# Side-chain substitutions in a minibinder against a Paracoccaceae monoamine oxidase

Target, a Paracoccaceae monoamine oxidase (possibly just one domain): MSLFYEDVQTGASYTTPVHRITETDIADFCRLTRDHHPLHTDAAYARGAGFPGLIAHGLYGLALMEGLKTELHLYDESSIASLGWDKVRFRTPLLANDIVHVEMDFVAKRESRGRGVVTEAVRLMRGADVVMDAEHVSLIRIRG

Starting binder, 63 residues: ETLEEFAERQLAKMEAYLEKKLKAIEKNPDKELRKKQKEMVRKAMAKSRKPGKEILKEIRAKQ

The two are predicted to dock like this:
């Protein structure tokens, strides 16, 4: 499926399949970003800080939201660029071994210089619980 | 709670959430939007079955 500007319907909602967050993923994110805070590397430290166990970086959750969203293949032929993320809020800790999915809604669209600017409300979910949320702005082609 | 029990509980919560979402979509008066949203939720449910089974299989193999 590839949505061009005209195909985007404000109010439409999309849901990804489930994904499990692994300790290996968290360790890889530490290595990639150079953020080795003991909350993300040492489960005993995390438990001492009051968490159930090892926690993922909030920014890992943000990156994962985009990655899982791309697996919906909404813009394969129409995507031009990401214009950015706004209003990023970390609501609850994201834990190693959490099973999550992404909810995304189209909340607004407008034409700008022959391109479509689409505002997406994006939520990382653990069951019914919102772990984090943000707005993403996509620049996409107009079919014409 | 074992890792397997934790995963089973989390997968069940996802399924319950999606079932609740299907029921809530029926209340939307926009017929065209309802049809599209239900299709997407059903696709997500179907697409989650294989990853869900693989999650449990992977956990069981390590035990």
């Amino acid at each position: 499926m590839s949505l061009f500007y005209e195909d985007v319907q404000t109010g439409a909602s999309y849901t990804t399949p489930v994904h499990r967050i692994t300790e290996t993923d968290i360790a890889d994110f530490c290595r990639l970003t150079r953020d080795h805070h003991p909350l993300h590397t040492d489960a005993a430290y995390a438990r001492g800080a009051g968490f159930p166990g090892l926690i993922a970086h909030g920014l890992y959750g943000l990156a994962l939201m985009e990655g899982l969203k791309t697996e919906l293949h909404l813009y394969d032929e129409s995507s031009i660029a990401s214009l950015g993320w706004d209003k990023v809020r970390f609501r609850t800790p994201l834990l190693a071994n959490d099973i999550v999915h992404v909810e995304m809604d189209f909340v607004a669209k407008r034409e700008s210089r022959g391109r479509g600017v689409v505002t997406e409300a994006v939520r990382l979910m653990r069951g019914a619980d919102v772990v984090m949320d943000a707005e993403h702005v996509s620049l996409i082609r107009i079919r014409g | 709670e074992t890792l397997e029990e934790f995963a089973e509980r989390q997968l069940a919560k996802m399924e319950a959430y999606l079932e609740k979402k299907l029921k809530a979509i029926e209340k939307n008066p926009d017929k065209e939007l309802r049809k599209k949203q239900k299709e997407m939720v059903r696709k997500a449910m179907a697409k989650s079955r294989k990853p869900g089974k693989e999650i449990l299989k992977e956990i069981r193999a390590k035990q």

The site was made largely of target strands and adjoining loops, covering Ser13 to Val18, Arg20, Ala96 to Ile99, His101, Glu103 and Met125 to Ala128. Every structure and binding effect described here came from prediction, and none is a laboratory result.

The binder laid two helices across this surface. In helix 1, Leu3 and Phe6 met target Asn97, Gln10 and Leu11 met Ile99, Met14 lay against Val18 and His101, and Tyr17 and Lys21 reached Glu103. Helix 2 ran along the target from Gln9 to Arg20, with binder Ile55 also touching target Ile99.

Each variant made a single substitution in the running best, initially the starting binder, and was compared with it. Only improvements were carried forward.

## Leu33 to Ser

Changing binder Leu33 to Ser was predicted to boost binding. The leucine, in helix 2, had rested on target Gly11 and Ala12, whereas serine made no lasting contact. Elsewhere, binder Gln10 gained a hydrogen bond to the backbone of target Asn97, while Lys21 and Gln37 lost theirs to the target. Giving up a peripheral contact may have let the binder settle differently. Ser33 entered the running best.

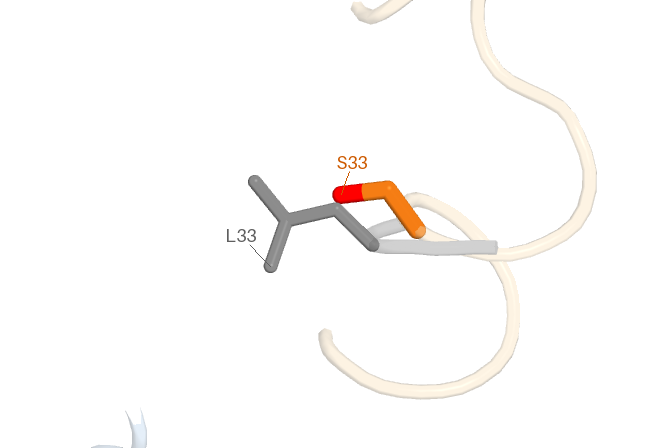
Leu33 to Ser, with the old binder overlaid on the new pose, the old side chain gray and the new one orange; target residues, blue in these close-ups, are too distant to appear. Throughout, dashed lines are the polar contacts of just the one model drawn; the discussion ignores those that don't recur across predictions.

## Lys47 to Glu

Replacing Lys47 with Glu in helix 2 was computed to be strongly unfavorable. Lysine had grazed target Pro17 and Leu72, and glutamate only brushed Val18. The binder shifted, losing hydrogen bonds from its Tyr17 to target Glu103 and its Gln10 to the Asn97 backbone. The charge reversal seemed to act on the overall placement, since there had been no salt bridge here to break.

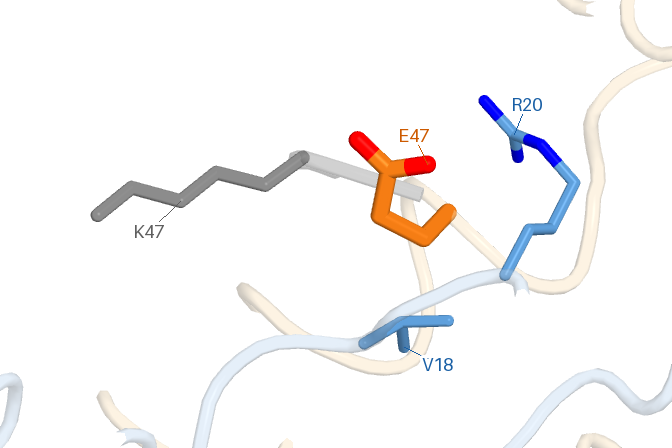
Lys47 to Glu near target Val18 and Arg20, with the old binder overlaid on the new pose.

## Arg42 to Lys

Arg42 to Lys, also in helix 2, was expected to hurt considerably. Neither side chain kept in contact with the target, and both were positive. Binder Gln10 moved its hydrogen bond from the target's Asn97 backbone to Asp98, but the contacts offered no clear reason for so large a penalty.

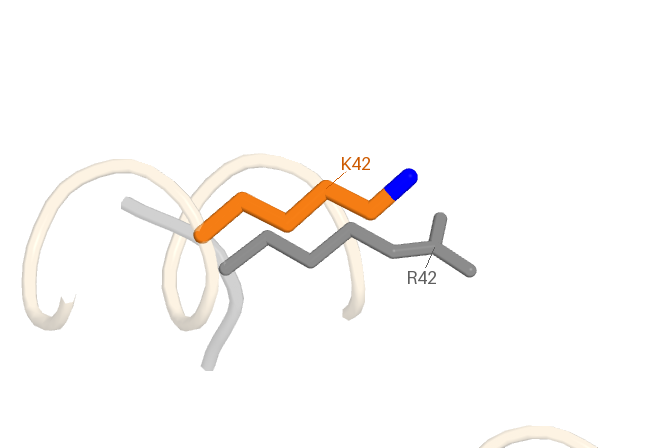
Arg42 to Lys, with no target residue near enough to show.

## Ile55 to Leu

The substitution of Ile55 to Leu was predicted to be very damaging. Isoleucine, late in helix 2, had sat against target His19, Arg20 and Ile99. With leucine, the binder could not be placed reliably, so new contacts could not be assessed. The two are isomers, which suggested that the position of the branch mattered.

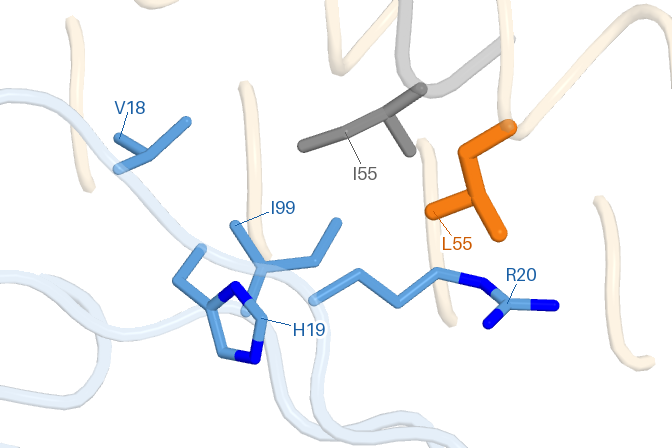
Ile55 to Leu beside target Val18, His19, Arg20 and Ile99.

## Pro51 to Met

Pro51 to Met was predicted to be advantageous. Proline had leaned on target Pro17, while methionine only skimmed Val18. Binder Lys47 now settled against Pro17, and Ile55 lost touch with target His19. Proline lacks the backbone NH needed for helical hydrogen bonding, so the gain plausibly came from a more regular helix 2. Met51 joined Ser33 in the running best.

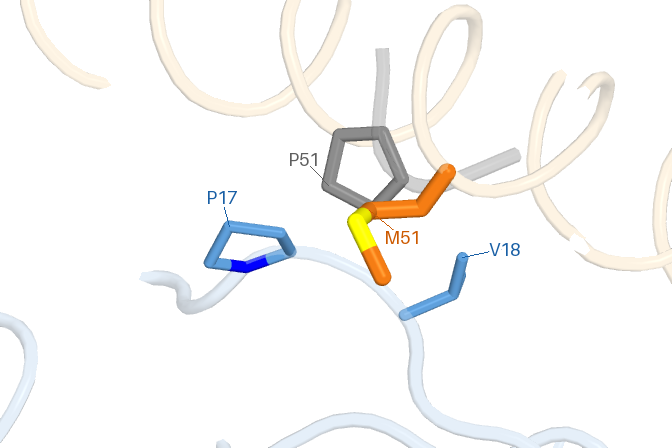
Pro51 to Met beside target Pro17 and Val18.

## Val41 to Ala

Trimming Val41 to Ala gave a variant that was inferior by the score. Neither residue at this helix 2 position engaged the target steadily, yet binder Ser48 stopped packing against target Val18. Valine may have supported the binder's own structure, with an indirect effect on the interface.

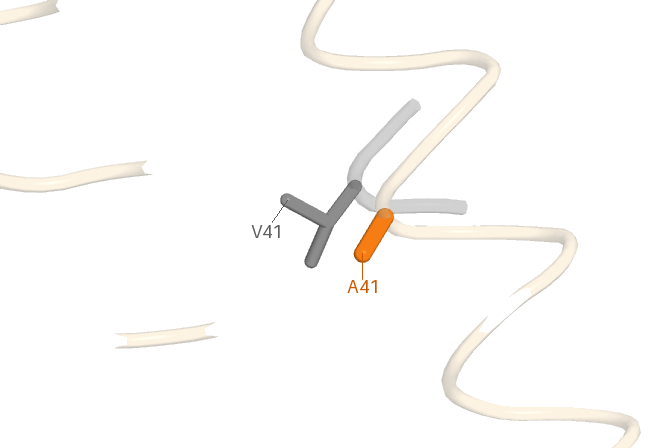
Val41 to Ala, with no target residue within drawing range.

## Gln10 to Asn

Shortening Gln10 to Asn in helix 1 was predicted to diminish binding sharply. Glutamine had hydrogen-bonded to the backbones of target Asn97 and Ile99 and packed against Asp98 and Ile99. Asparagine made only glancing contact with Asp98, Ile99 and Arg126. It offered the same amide on a chain one methylene shorter, apparently too short to reach those backbone groups.

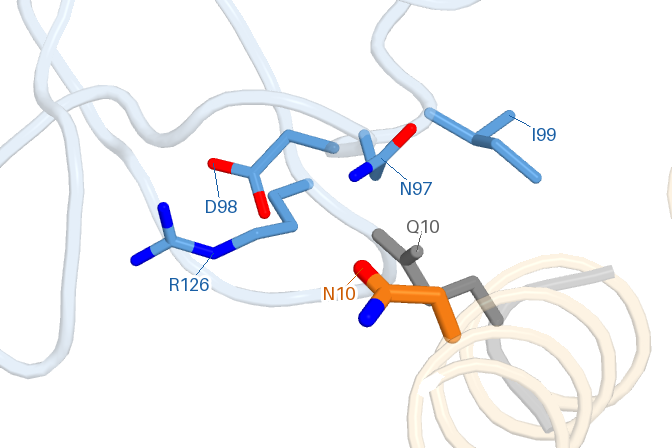
Gln10 to Asn among target Asn97, Asp98, Ile99 and Arg126.

## Phe6 to Arg

Phe6 to Arg was predicted to be tolerated, with no real gain. Arginine kept this helix 1 position against target Asn97 and added a hydrogen bond to the Ala96 backbone. Binder Gln10, meanwhile, traded its Asn97 backbone bond for one to Asp98. The gains and losses may have cancelled, and the running best kept Phe6.

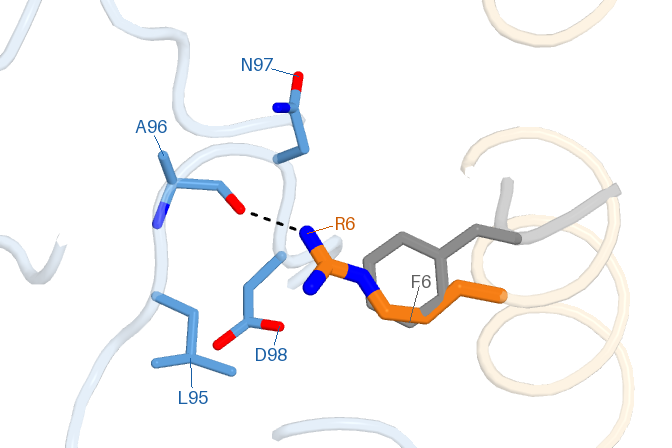
Phe6 to Arg near target Leu95, Ala96, Asn97 and Asp98.

## Gly52 to Phe

Changing Gly52 to Phe in helix 2 was computed to be highly unfavorable. Glycine had been just within reach of target Val18. The new ring pressed on target Ile99, and binder Glu58 gained a salt bridge to target Arg20, but binder Leu11 lost Ile99 and Gln10 lost its Asn97 bond. The ring probably crowded a surface that helix 1 already occupied.

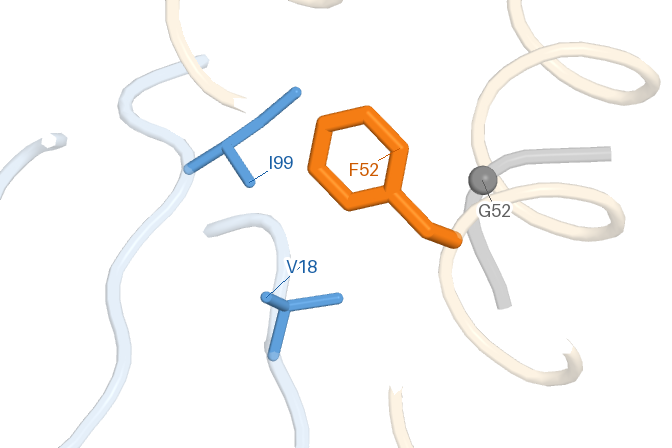
Gly52 to Phe beside target Val18 and Ile99.

## Lys36 to Ile

Lys36 to Ile was expected to hurt. By this stage Lys36 had no persistent target contact, and isoleucine made none either, so the interface did not explain the result. A β-branched hydrophobic residue may simply have suited this part of helix 2 less well.

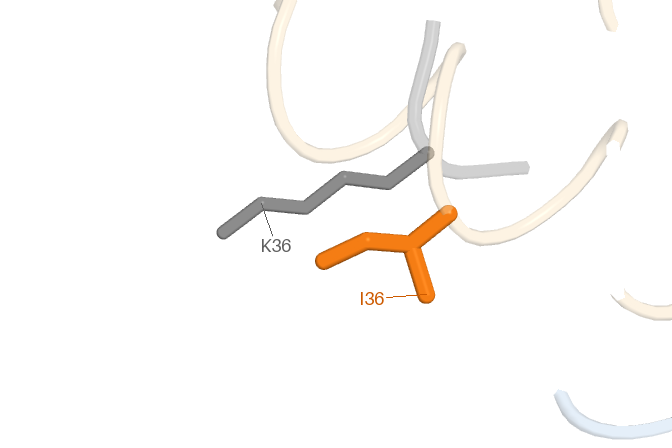
Lys36 to Ile, with no target residue close enough to draw.

## Phe6 to Gln

With Phe6 changed to Gln, predicted binding stayed about level. The ring's packing against target Asn97 gave way to light contact with Ala96 and Asn97. As with arginine, the aromatic ring looked dispensable at this edge of the site.

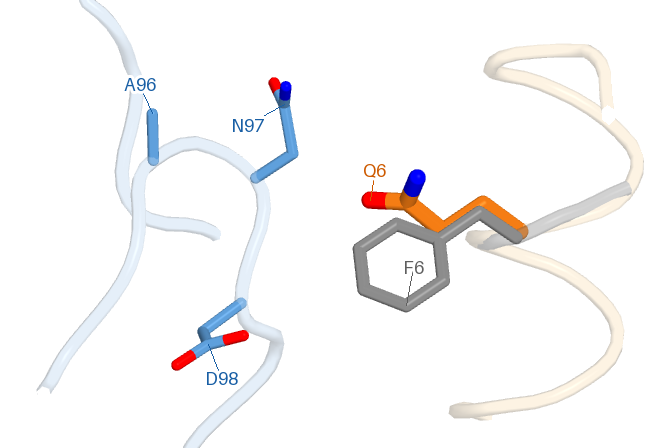
Phe6 to Gln near target Ala96, Asn97 and Asp98.

## Ile55 to Leu alongside Met51

Ile55 to Leu, now in the binder carrying Met51, was far inferior by the score. This time a pose could be interpreted: leucine kept target Arg20 but missed Ile99, whereas isoleucine had touched both. Binder Ala44 also left target Thr15, and Ser48 lost its hydrogen bond to the Val18 backbone. Both leucine variants suggested that isoleucine's shape helped seat helix 2.

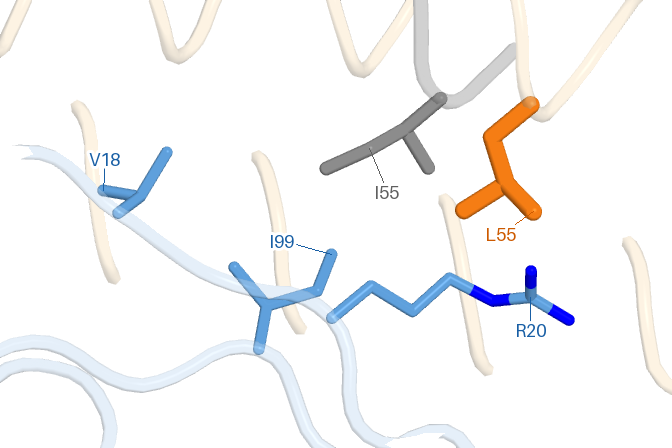
Ile55 to Leu beside target Val18, Arg20 and Ile99.

## Gln10 to His

Gln10 to His was predicted to be severely damaging. Histidine packed against target Asp98, Ile99 and Arg126 and kept the Ile99 backbone hydrogen bond, but lacked the one to Asn97. Together with asparagine, this suggested that the site preferred glutamine's reach and flexible amide. The missing bond was probably not the whole explanation, since the Arg6 variant had lost it without a net cost.

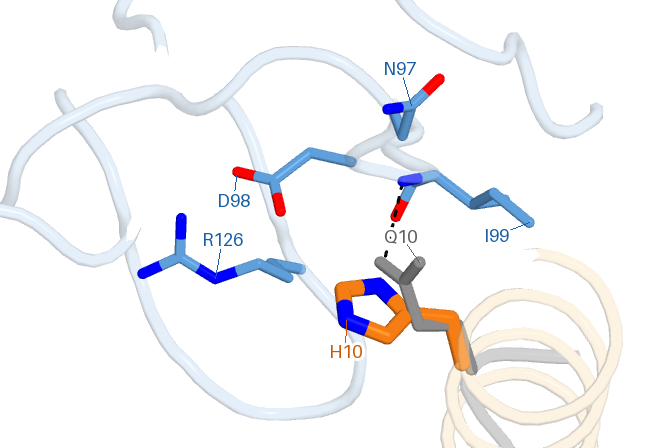
Gln10 to His among target Asn97, Asp98, Ile99 and Arg126.

## Met14 to Asn

Swapping Met14 to Asn in helix 1 was expected to hurt badly. Methionine had spanned target Val18 and His101. Asparagine still touched Val18 and hydrogen-bonded to His101, but the binder moved and its Gln10 lost the backbone bonds to target Asn97 and Ile99. A short polar group seemed a poor replacement for a long nonpolar one, even with a new hydrogen bond.

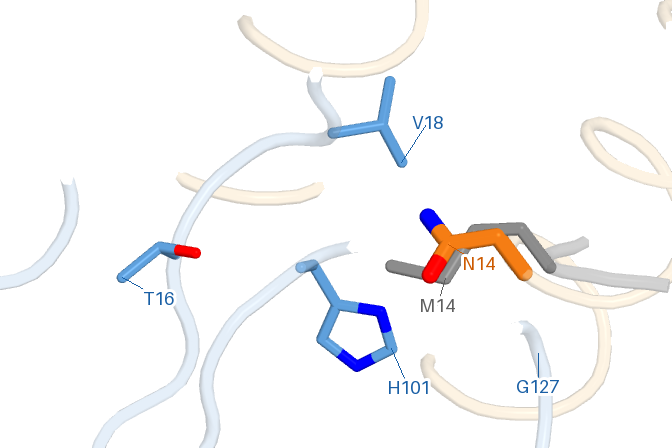
Met14 to Asn among target Thr16, Val18, His101 and Gly127.

## Phe6 to Asn

Phe6 to Asn was computed to be roughly neutral. Asparagine only brushed target Asn97, where phenylalanine had packed. With arginine and glutamine behaving similarly, this position appeared to contribute little that depended on its side chain.

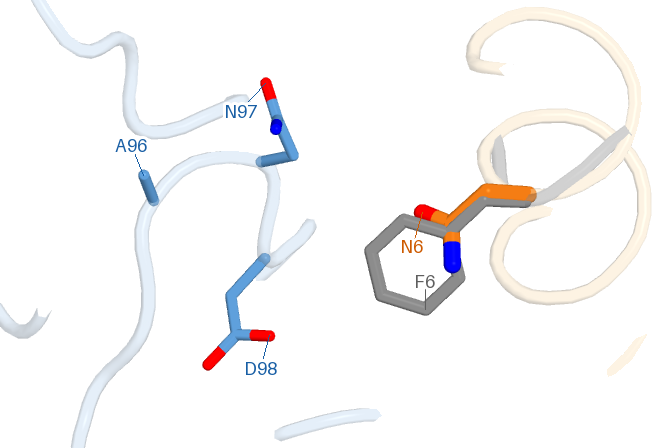
Phe6 to Asn near target Ala96, Asn97 and Asp98.

## Ser48 to Phe

Enlarging Ser48 to Phe in helix 2 was predicted to diminish binding. Both residues touched target Val18, but only serine could hydrogen-bond to its backbone through a hydroxyl. Binder Gln10 also lost its bond to target Asn97. The extra nonpolar surface apparently did not make up for the polar contacts.

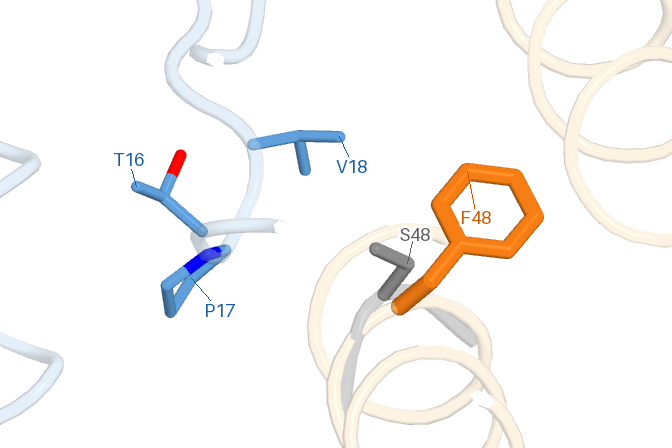
Ser48 to Phe beside target Thr16, Pro17 and Val18.

## Ala44 to Val

Ala44 to Val came out about even by the score. Both residues rested on target Thr15, and other contacts were unchanged. There seemed to be room for slightly more bulk at this point on helix 2, but no reward for it, so Ala44 stayed.

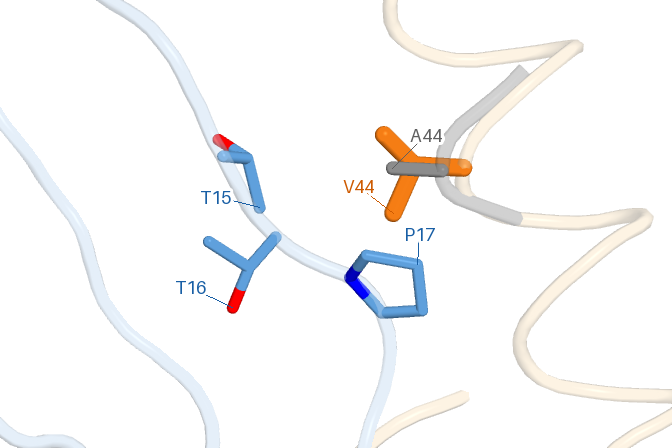
Ala44 to Val beside target Thr15, Thr16 and Pro17.

## Leu11 to Ser

Replacing Leu11 with Ser was computed to be deeply unfavorable. Leucine had packed from helix 1 onto target Ile99, and the serine variant had no trustworthy bound arrangement. A small hydroxyl-bearing side chain presumably could not cover that hydrophobic surface, and may also have weakened the binder's own packing.

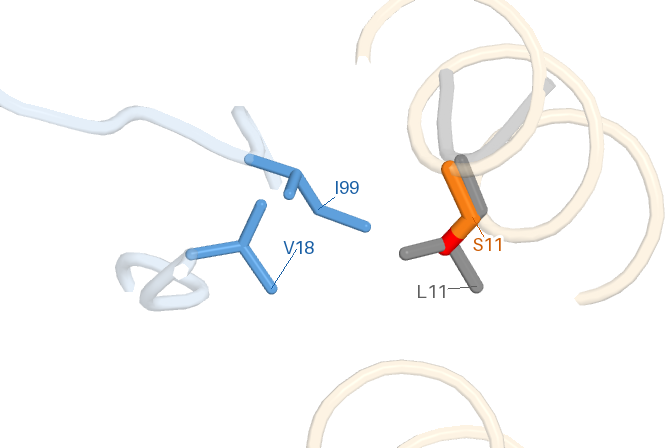
Leu11 to Ser near target Val18 and Ile99, with the variant overlaid on the earlier design's pose.

## Lys13 to Arg

Lys13 to Arg in helix 1 was predicted to be damaging. Both side chains were positive and made only marginal contact with target Gly127. The contacts left this result unexplained.

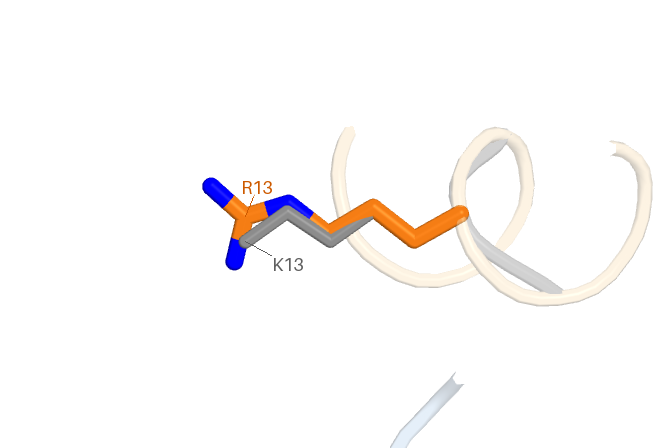
Lys13 to Arg, with no target residue near enough to be drawn.

## The resulting design

The best design overall combined Leu33 to Ser with Pro51 to Met. It was far superior to the start by the score, and its interface was predicted with confidence.

Final binder: ETLEEFAERQLAKMEAYLEKKLKAIEKNPDKESRKKQKEMVRKAMAKSRKMGKEILKEIRAKQ

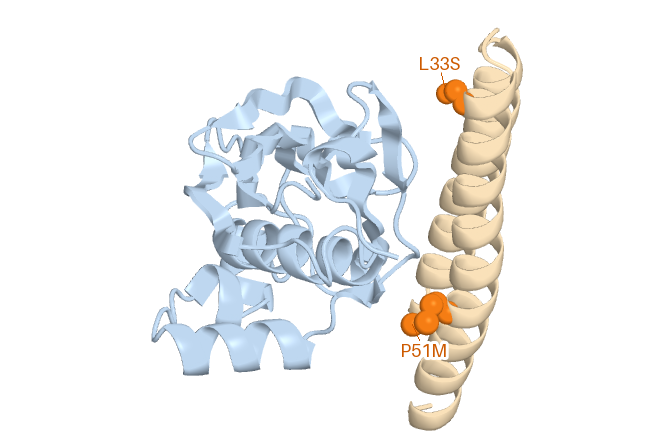
The whole final complex, with the target pale blue, the binder pale orange and the side chains that differ from the start as orange spheres.

## What this target wants from a binder

The predictions favored nonpolar cover over target Val18, Ile99 and His101, supplied by binder Leu11, Met14 and Ile55, with isoleucine preferred to leucine at 55. Beside that patch, they favored polar groups able to reach the target backbone: binder Gln10 to Asn97 and Ile99, and binder Ser48 to Val18. Binder Tyr17 and Lys21 also engaged target Glu103 in the final model, but were never varied.

Along helix 2, the predictions preferred glycine to phenylalanine at 52, methionine to proline at 51, lysine to glutamate at 47, and serine to leucine at 33. Binder position 6 accepted several polar residues, and 44 accepted valine.

The changes to avoid, by these predictions, were short polar residues at binder positions 11 and 14, asparagine or histidine at 10, and aromatic bulk at 48 and 52. Substitutions at 13, 36, 41 and 42 were also unfavorable despite little or no target contact, so lying outside the interface did not make a position safe to change.